# Editing a two-helix minibinder against a DUF2937 family protein

The target is a DUF2937 family protein from Rhodobacterales, possibly just one domain of it.

Target sequence: MLIRSLAMAMGLTGAVSFAQYPEYAQQYVQRLGGAVDELAGIAILFDGAASAAGVTRAEALAELQGSAFLDQHGRDMAQTLARYDALKADLAVLQGGTARRLALLPTRMDTDIAARTWAAFQPAVPVTPTGLGFAGGGFVAGWGLFSLLTLPFRRRRHA

Starting binder, 63 residues: NKEILKFLIEIDKIYQKAIEEFEEYMEENEGNDDEYVRLTERFLLSVLKFGKDMIEKMIKQLQ

Predicted structure:
Amino acid sequence: MLIRSLAMAMGLTGAVSFAQYPEYAQQYVQRLGGAVDELAGIAILFDGAASAAGVTRAEALAELQGSAFLDQHGRDMAQTLARYDALKADLAVLQGGTARRLALLPTRMDTDIAARTWAAFQPAVPVTPTGLGFAGGGFVAGWGLFSLLTLPFRRRRHA
Amino acid sequence: NKEILKFLIEIDKIYQKAIEEFEEYMEENEGNDDEYVRLTERFLLSVLKFGKDMIEKMIKQLQ
């Protein structure tokens, strides 16, 4: 009774969770694109100023020093430009198609954007073929994970 | 849909029963448990509660 009930609930959790993944991934990429667009404005202005001064980005960043304010501003700008470059690269990978997006998102996910996407995300009942396919896979995965994780102490009780 | 909502409510009952029975099992088996068993039990309970929370949110959206 307890074992089957837990397996069913684990399977259902897998089904519901996996069924949400395609929609979450789409919303994540939309937010990522927005973040890249915001940072692009900053990067274009900074790189444009560096170009007008005849220096590289790295050289321009190295010039941001000489006071407590300039030192901090230089570190903040370097962080911002590095974040822009990283997110832009991730966006390029994740826009390469639905299958590519779904497969690679777990390895390319930015924690801040993922948290913001999750905070705005409302789980929905799956009605698309893709969503139902993920639901089916999720059920099998949830049930299987439960069985594997509990195998040692179920055997111990009957041994 | 009223039919979908009815289905989700039945799923929520499954979760409620499973969580209650598992918490009772965990209380009855406190003690010198293997660290693996203890961690696995906490993980499973967290997943069950996560699943129930998702179902409750779906129900709320349909009401």

The site is largely hydrophobic. It takes in the target's N-terminal helix from L2 to Q20, a loop from Q122 to V125, and a C-terminal helical stretch leading to R156 and R157. Every structure and binding effect here is computed, not measured.

Each trial edits the best design so far. Edited positions belong to the binder, and the partners they contact belong to the target.

## Trial 1: N29R/D34L/F43M/F50Y

D34 forms a salt bridge with R156, and F43 rests on L149. N29 only grazes R157, as F50 does T13 and S17.

The mutant's predicted binding is diminished. No reliable complex emerges, but leucine cannot pair with R156, and the new arginine may repel R157.

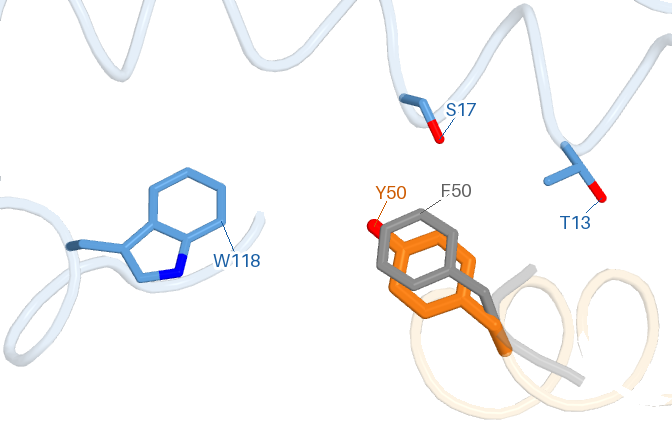
F50Y near target T13, S17 and W118, with the old side chain gray, the new one orange and target residues blue. Only one of the repeated predictions is pictured each time, with dashes for its possible hydrogen bonds; the text counts only contacts that most of the models share.

## Trial 2: I11V/E21T/Y25F

I11 lies against L12 and Y25 against L2, while E21 brushes L2 and S5.

These edits seem strongly unfavorable to predicted binding. The binder's placement becomes uncertain. Each edit trims a side chain along the target's N-terminal helix, and the losses may add up.

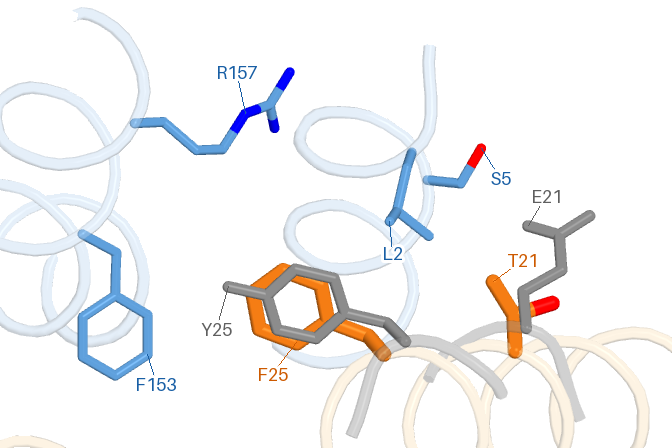
Y25F and E21T with target L2, S5, F153 and R157.

## Trial 3: F22L/L44F/Q61N

F22 covers L6, L44 sits against M10 and F146, and Q61 hydrogen-bonds to the P123 backbone.

The bottom line is essentially unchanged predicted binding, and the edits are not kept. Leucine still covers L6, and F44 additionally reaches L149 and T150. Losses may offset that gain: the bond to P123 goes, as do binder Y15's bond to A9 and binder T40's contact with L149.

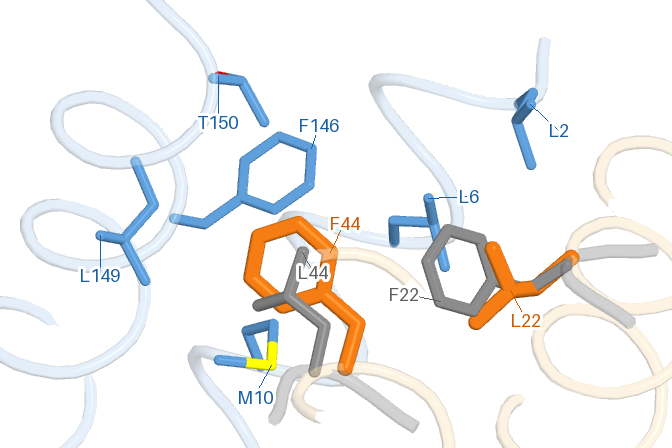
L44F and F22L with target L2, L6, M10 and F146.

## Trial 4: L44M/F50Y/I55A/M58K

L44 contacts M10 and F146, and M58 nestles among V16, P123, A124 and V125. F50 skims T13 and S17, and I55 skims V16.

Predicted binding is greatly diminished, with no dependable docking. Putting lysine's charge into a nonpolar nook is a plausible cause, though it is not tested alone.

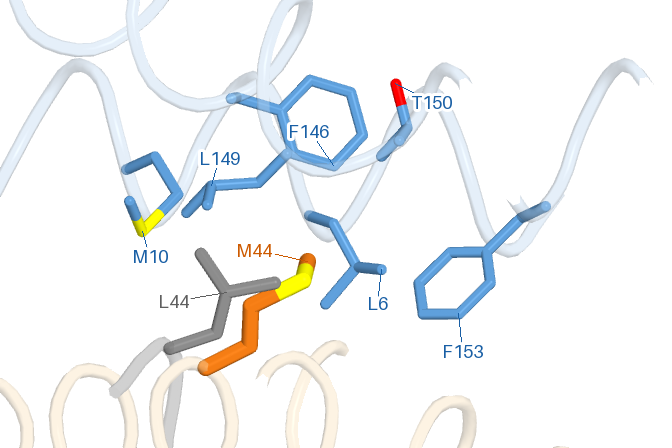
L44M with target M10, F146, L149 and F153.

## Trial 5: Y15H/Y25F/I55V/Q61N

Y15 lies against A9 and L12 and hydrogen-bonds to A9 and T13. Y25 touches L2, I55 grazes V16, and Q61 bonds to the P123 backbone.

This combination appears highly favorable to predicted binding, and all four edits carry forward. H15 keeps hydrogen bonds to the A9 backbone and T13, V55 settles against V16, and F25 and N61 retain their predecessors' contacts. Binder I14 gains A9 and binder L48 gains M10. The smaller histidine may let the helices seat more closely, but the credit cannot be divided.

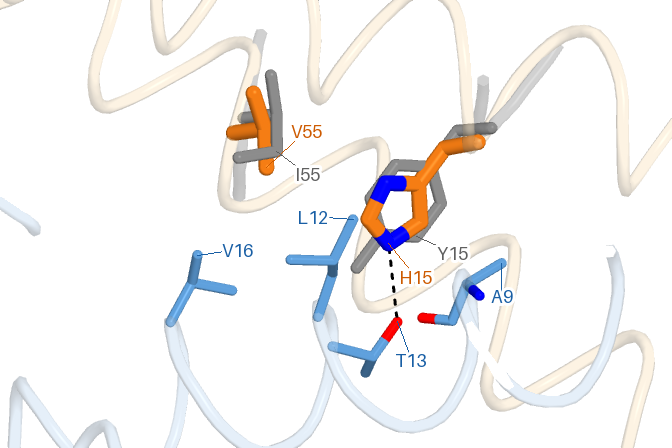
Y15H and I55V with target A9, L12, T13 and V16.

## Trial 6: L8I/V55I/M58I

L8 touches V125, V55 touches V16, and M58 spans V16 and P123 to V125.

The upshot is poorer predicted binding. I8 and I55 keep their partners, but I58 loses V16 and V125, and binder I14 and H15 slip off L12. Branched isoleucine probably lacks the reach to bridge helix and loop.

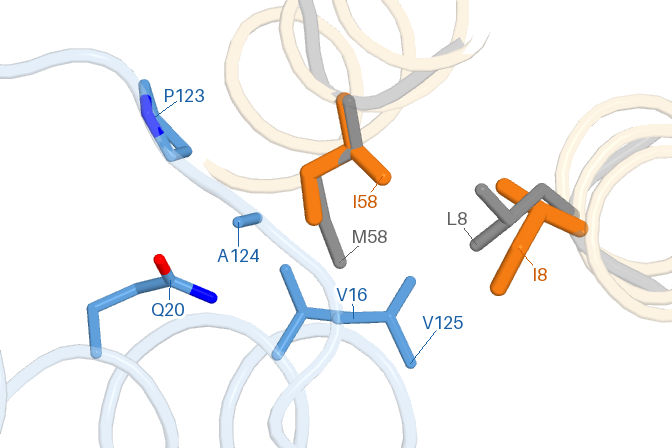
M58I and L8I with target V16, P123, A124 and V125.

## Trial 7: L8T/L44M/M54R

L8 meets V125, L44 meets M10 and F146, and M54 lies across V16, S17 and P123.

The mutant's predicted binding drops sharply, and its position is unresolved. Threonine and arginine both bring polarity to largely nonpolar contacts, which likely costs hydrophobic burial.

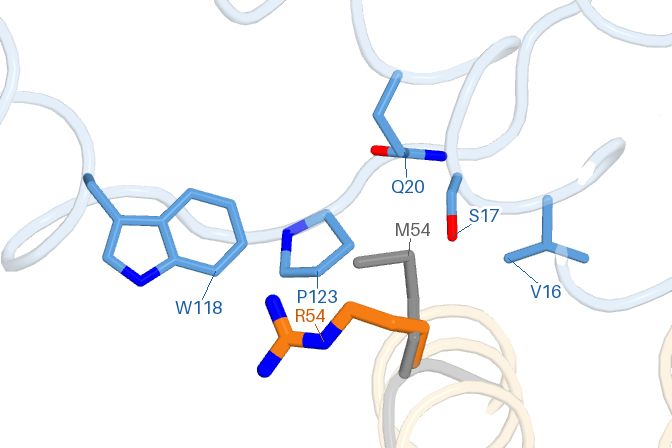
M54R with target V16, S17, Q20 and P123.

## Trial 8: F22L/V37Y/V47A/N61Q

F22 contacts L6, V37 contacts F153, and V47 contacts M10 and T13. N61 bonds to the P123 backbone.

These edits seem inconsequential for predicted binding and are left behind. All keep their partners except A47, which loses T13. Binder E21 gains a bond to S5, and binder L62 replaces L8 against V125. The positions appear tolerant, although opposing effects could cancel.

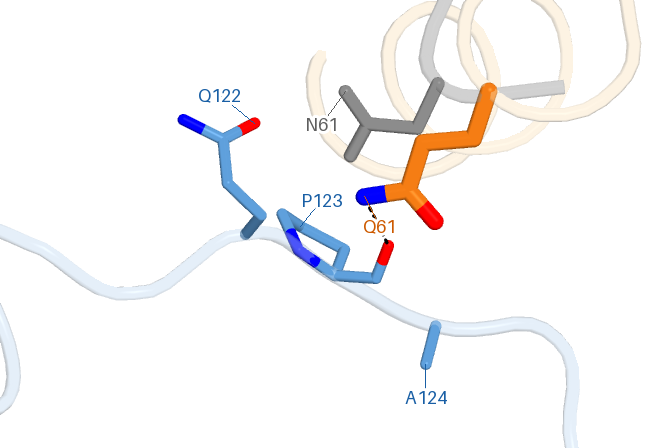
N61Q with target Q122, P123 and A124.

## Trial 9: A18D/F25M/V37D

A18 sits just within reach of S5, L6 and A9. F25 leans on L2, and V37 on F153.

The net result is much poorer predicted binding, without a trustworthy complex. Both aspartates would face mostly nonpolar surface, probably shedding water with no countercharge in return.

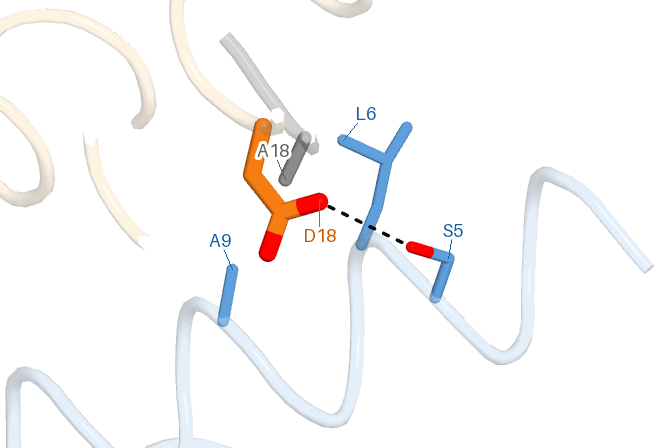
A18D with target S5, L6 and A9.

## Trial 10: N1S/F22L/F25D

N1 has no consistent partner, F22 covers L6, and F25 touches L2.

Predicted binding is enhanced, and all three edits carry forward. S1 stays free and L22 keeps L6. D25 trades L2 for a salt bridge with R157, which binder D33 also engages, while binder E21 takes over L2 and bonds to S5. Since F22L appeared in two neutral trials, the charge pairing is the likelier contributor.

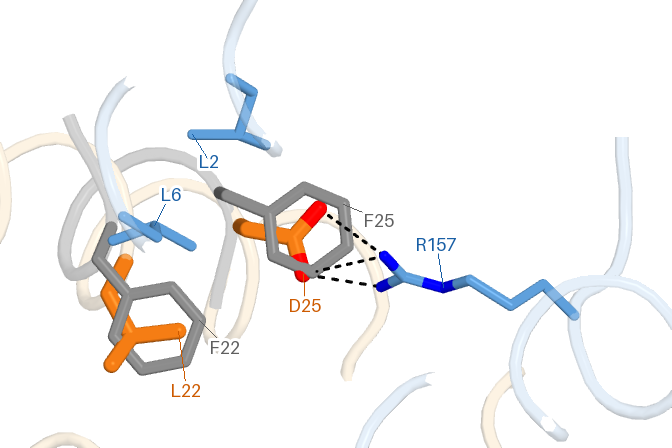
F25D and F22L with target L2, L6 and R157.

## Trial 11: A18G/D33N/L44E

A18 lightly touches S5, L6 and A9, D33 pairs with R157, and L44 contacts M10 and F146.

The set looks unfavorable to predicted binding. E44 keeps those neighbors and finds a salt bridge with R154, but N33 disengages and binder H15 loses its bond to A9. The new bridge may not repay placing a charge among hydrophobic residues, and glycine may loosen the helix.

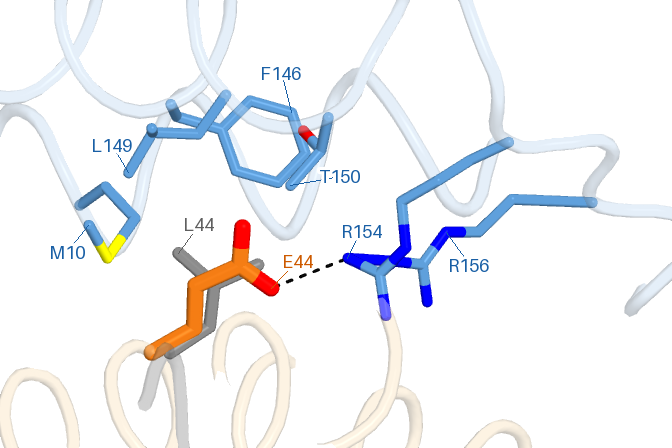
L44E with target M10, F146 and R154.

## Trial 12: H15Y/D25Y/E41F/V47A

H15 bonds to A9 and T13 and touches L12. D25 and E41 pair with R157, E41 also touches F153, and V47 meets M10.

The outcome is poorer predicted binding. F41 and A47 keep their nonpolar contacts and Y25 returns to L2, but neither aromatic can form a salt bridge. Y15 bonds to T13 but not A9, and binder I14 loses A9, perhaps because of tyrosine's bulk.

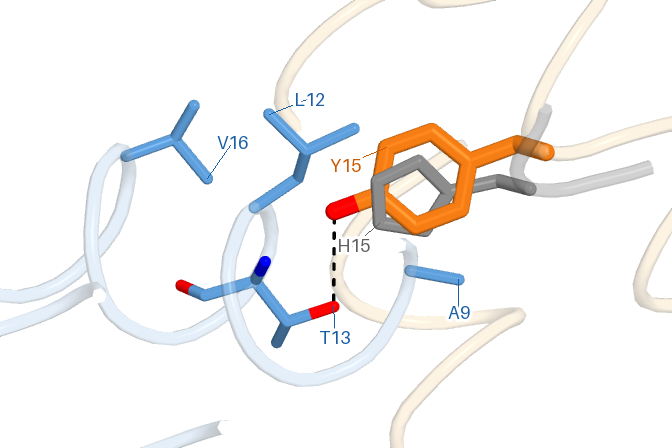
H15Y with target A9, L12, T13 and V16.

## Trial 13: D34E/E41I/K57T

D34 pairs with and lies against R156, E41 engages F153 and R157, and K57 touches P123.

The mutant's predicted binding is reduced. E34 keeps its salt bridge and T57 keeps P123, but I41 makes no lasting contact. Binder D25 and D33 also release R157, suggesting that this end of the interface shifts.

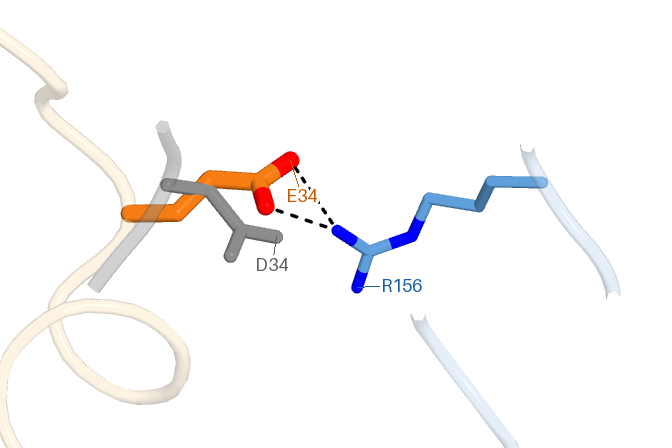
D34E with target R156.

## Trial 14: I11F/A18G/N32D/F50Q

I11 rests on L12. A18 grazes S5, L6 and A9, F50 grazes S17, and N32 has no regular partner.

These edits appear very unfavorable to predicted binding, leaving no convincing arrangement. Phenylalanine may crowd L12, and glycine and glutamine may destabilize the binder itself, but no contacts are available to decide.

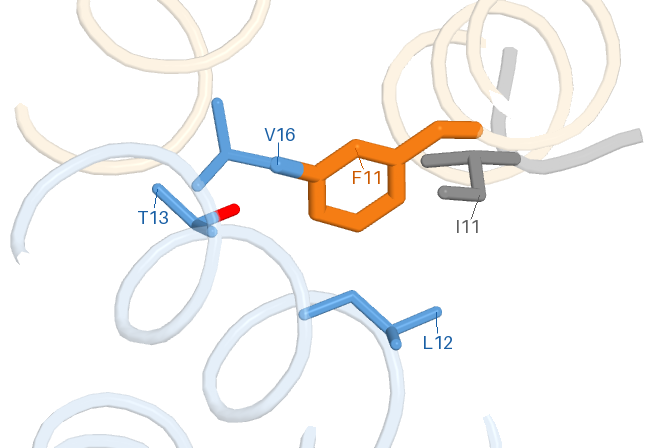
I11F with target L12, T13 and V16.

## Trial 15: H15W/M54S/V55M/M58I

H15 engages A9, L12 and T13. M54, V55 and M58 surround V16, and both methionines extend to P123.

The bottom line is weaker predicted binding. W15 reaches V16 and still bonds to T13, but not to A9. S54 and M55 make only glancing contacts, and I58 again loses V16 and V125. The hydrophobic cluster probably becomes underfilled.

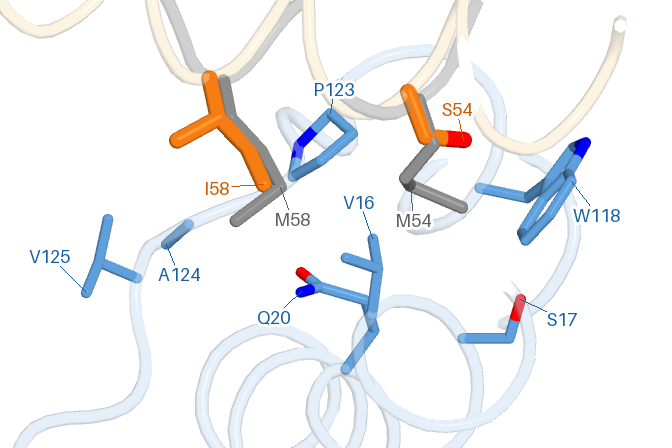
M58I and M54S with target V16, Q20, P123 and V125.

## Trial 16: Q16E/D25Y/E41H/V47A

Q16 has no stable partner, D25 pairs with R157, E41 engages R157 and F153, and V47 touches M10.

Predicted binding is roughly preserved, and the edits are not adopted. E16 stays free, Y25 brushes L2, H41 keeps F153 and A47 keeps M10. The R157 salt bridges vanish, including binder D33's, so they seem dispensable here. Trial 12 shares D25Y/V47A, which points to H15Y or E41F as its likelier liability.

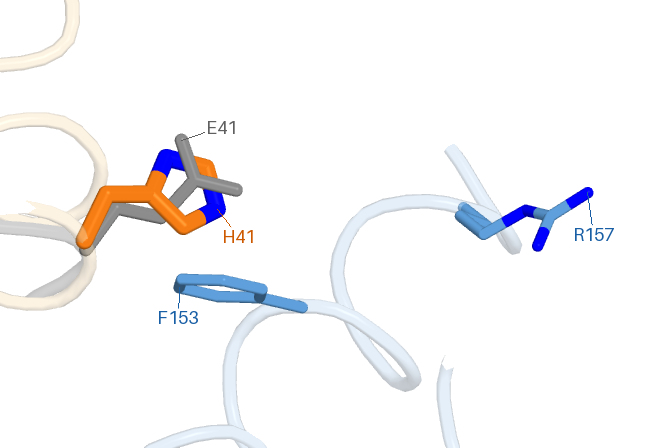
E41H with target F153 and R157.

## Trial 17: L22M/E41I/L44D/V47K

L22 covers L6, and E41 engages F153 and R157. L44 and V47 share M10, with L44 also touching F146.

The combination seems deeply unfavorable to predicted binding, and the binder cannot be placed reliably. Charges at 44 and 47 would sit against the hydrophobic center of the site, probably at a high desolvation cost.

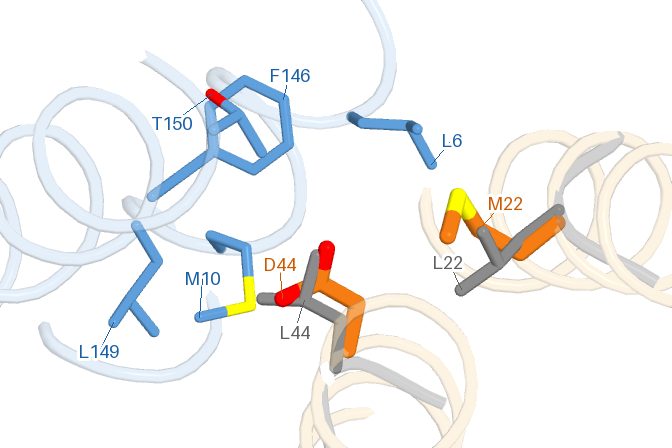
L44D and L22M, overlaid on the earlier design's pose, with target L6, M10 and F146.

## Trial 18: H15Y/D25F/D33N

H15 bonds to A9 and T13 beside L12, while D25 and D33 pair with R157.

The result is much poorer predicted binding. F25 moves to L2 and N33 disengages. Y15 again forgoes the A9 hydrogen bond, and binder I14 again loses A9. Since trial 16 tolerated losing the salt bridges, tyrosine is the stronger suspect, though the contacts do not explain the size of the drop.

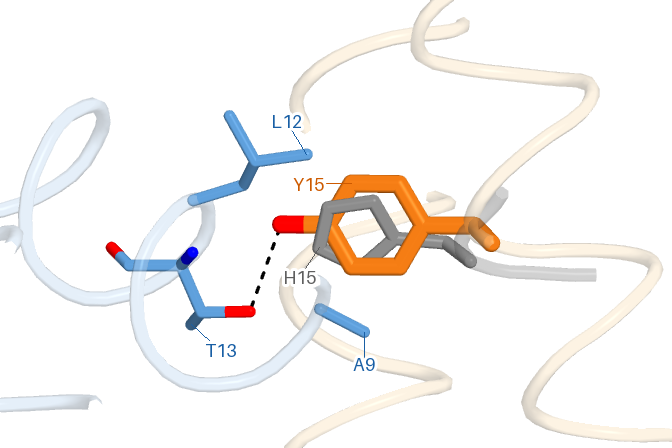
H15Y with target A9, L12 and T13.

## Trial 19: I14W/A18W/V37L/M58Y

I14 lies against A9 and L12, and A18 skims S5, L6 and A9. V37 meets F153 and R156, and M58 spans V16 and P123 to V125.

The mutant's predicted binding falls steeply, with no credible docking. The large aromatic rings probably overfill spaces suited to slimmer side chains.

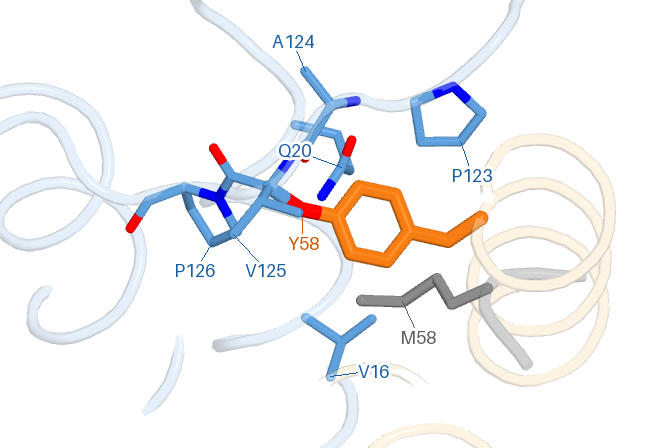
M58Y with target V16, P123, A124 and V125.

## What the target wants from a binder

The best design overall comes from trial 10 and differs from the start by N1S/Y15H/F22L/Y25D/I55V/Q61N. Its interface is confidently modelled, and its predicted binding is far better than the start's.

Final sequence: SKEILKFLIEIDKIHQKAIEELEEDMEENEGNDDEYVRLTERFLLSVLKFGKDMVEKMIKNLQ

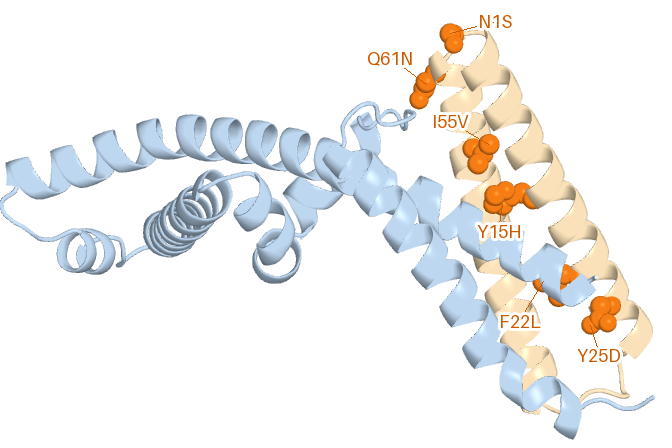
The final complex, with the target pale blue, the binder pale orange and side chains that differ from the start as orange spheres.

Along the target's N-terminal helix, the predictions favor a close fit: binder I11 and I14 against L12, histidine at 15 bonding to A9 and T13, alanine at 18, and leucine or phenylalanine at 22 over L6. Binder positions 44, 47 and 48 suit nonpolar side chains around target M10, with F43 nearby against L149. Methionines at 54 and 58, beside V55, bridge target V16 and the P123 loop, where an amide at 61 can bond to the backbone.

Acidic side chains suit the rim, with binder D34 facing R156 and D25, D33 and E41 facing R157, although the R157 pairings appear optional. Because the edits came in groups, individual preferences remain inferences. The predictions argue against charges on the hydrophobic face, larger aromatics at 15, added bulk at 11, 14 or 18, and shorter replacements for the two methionines.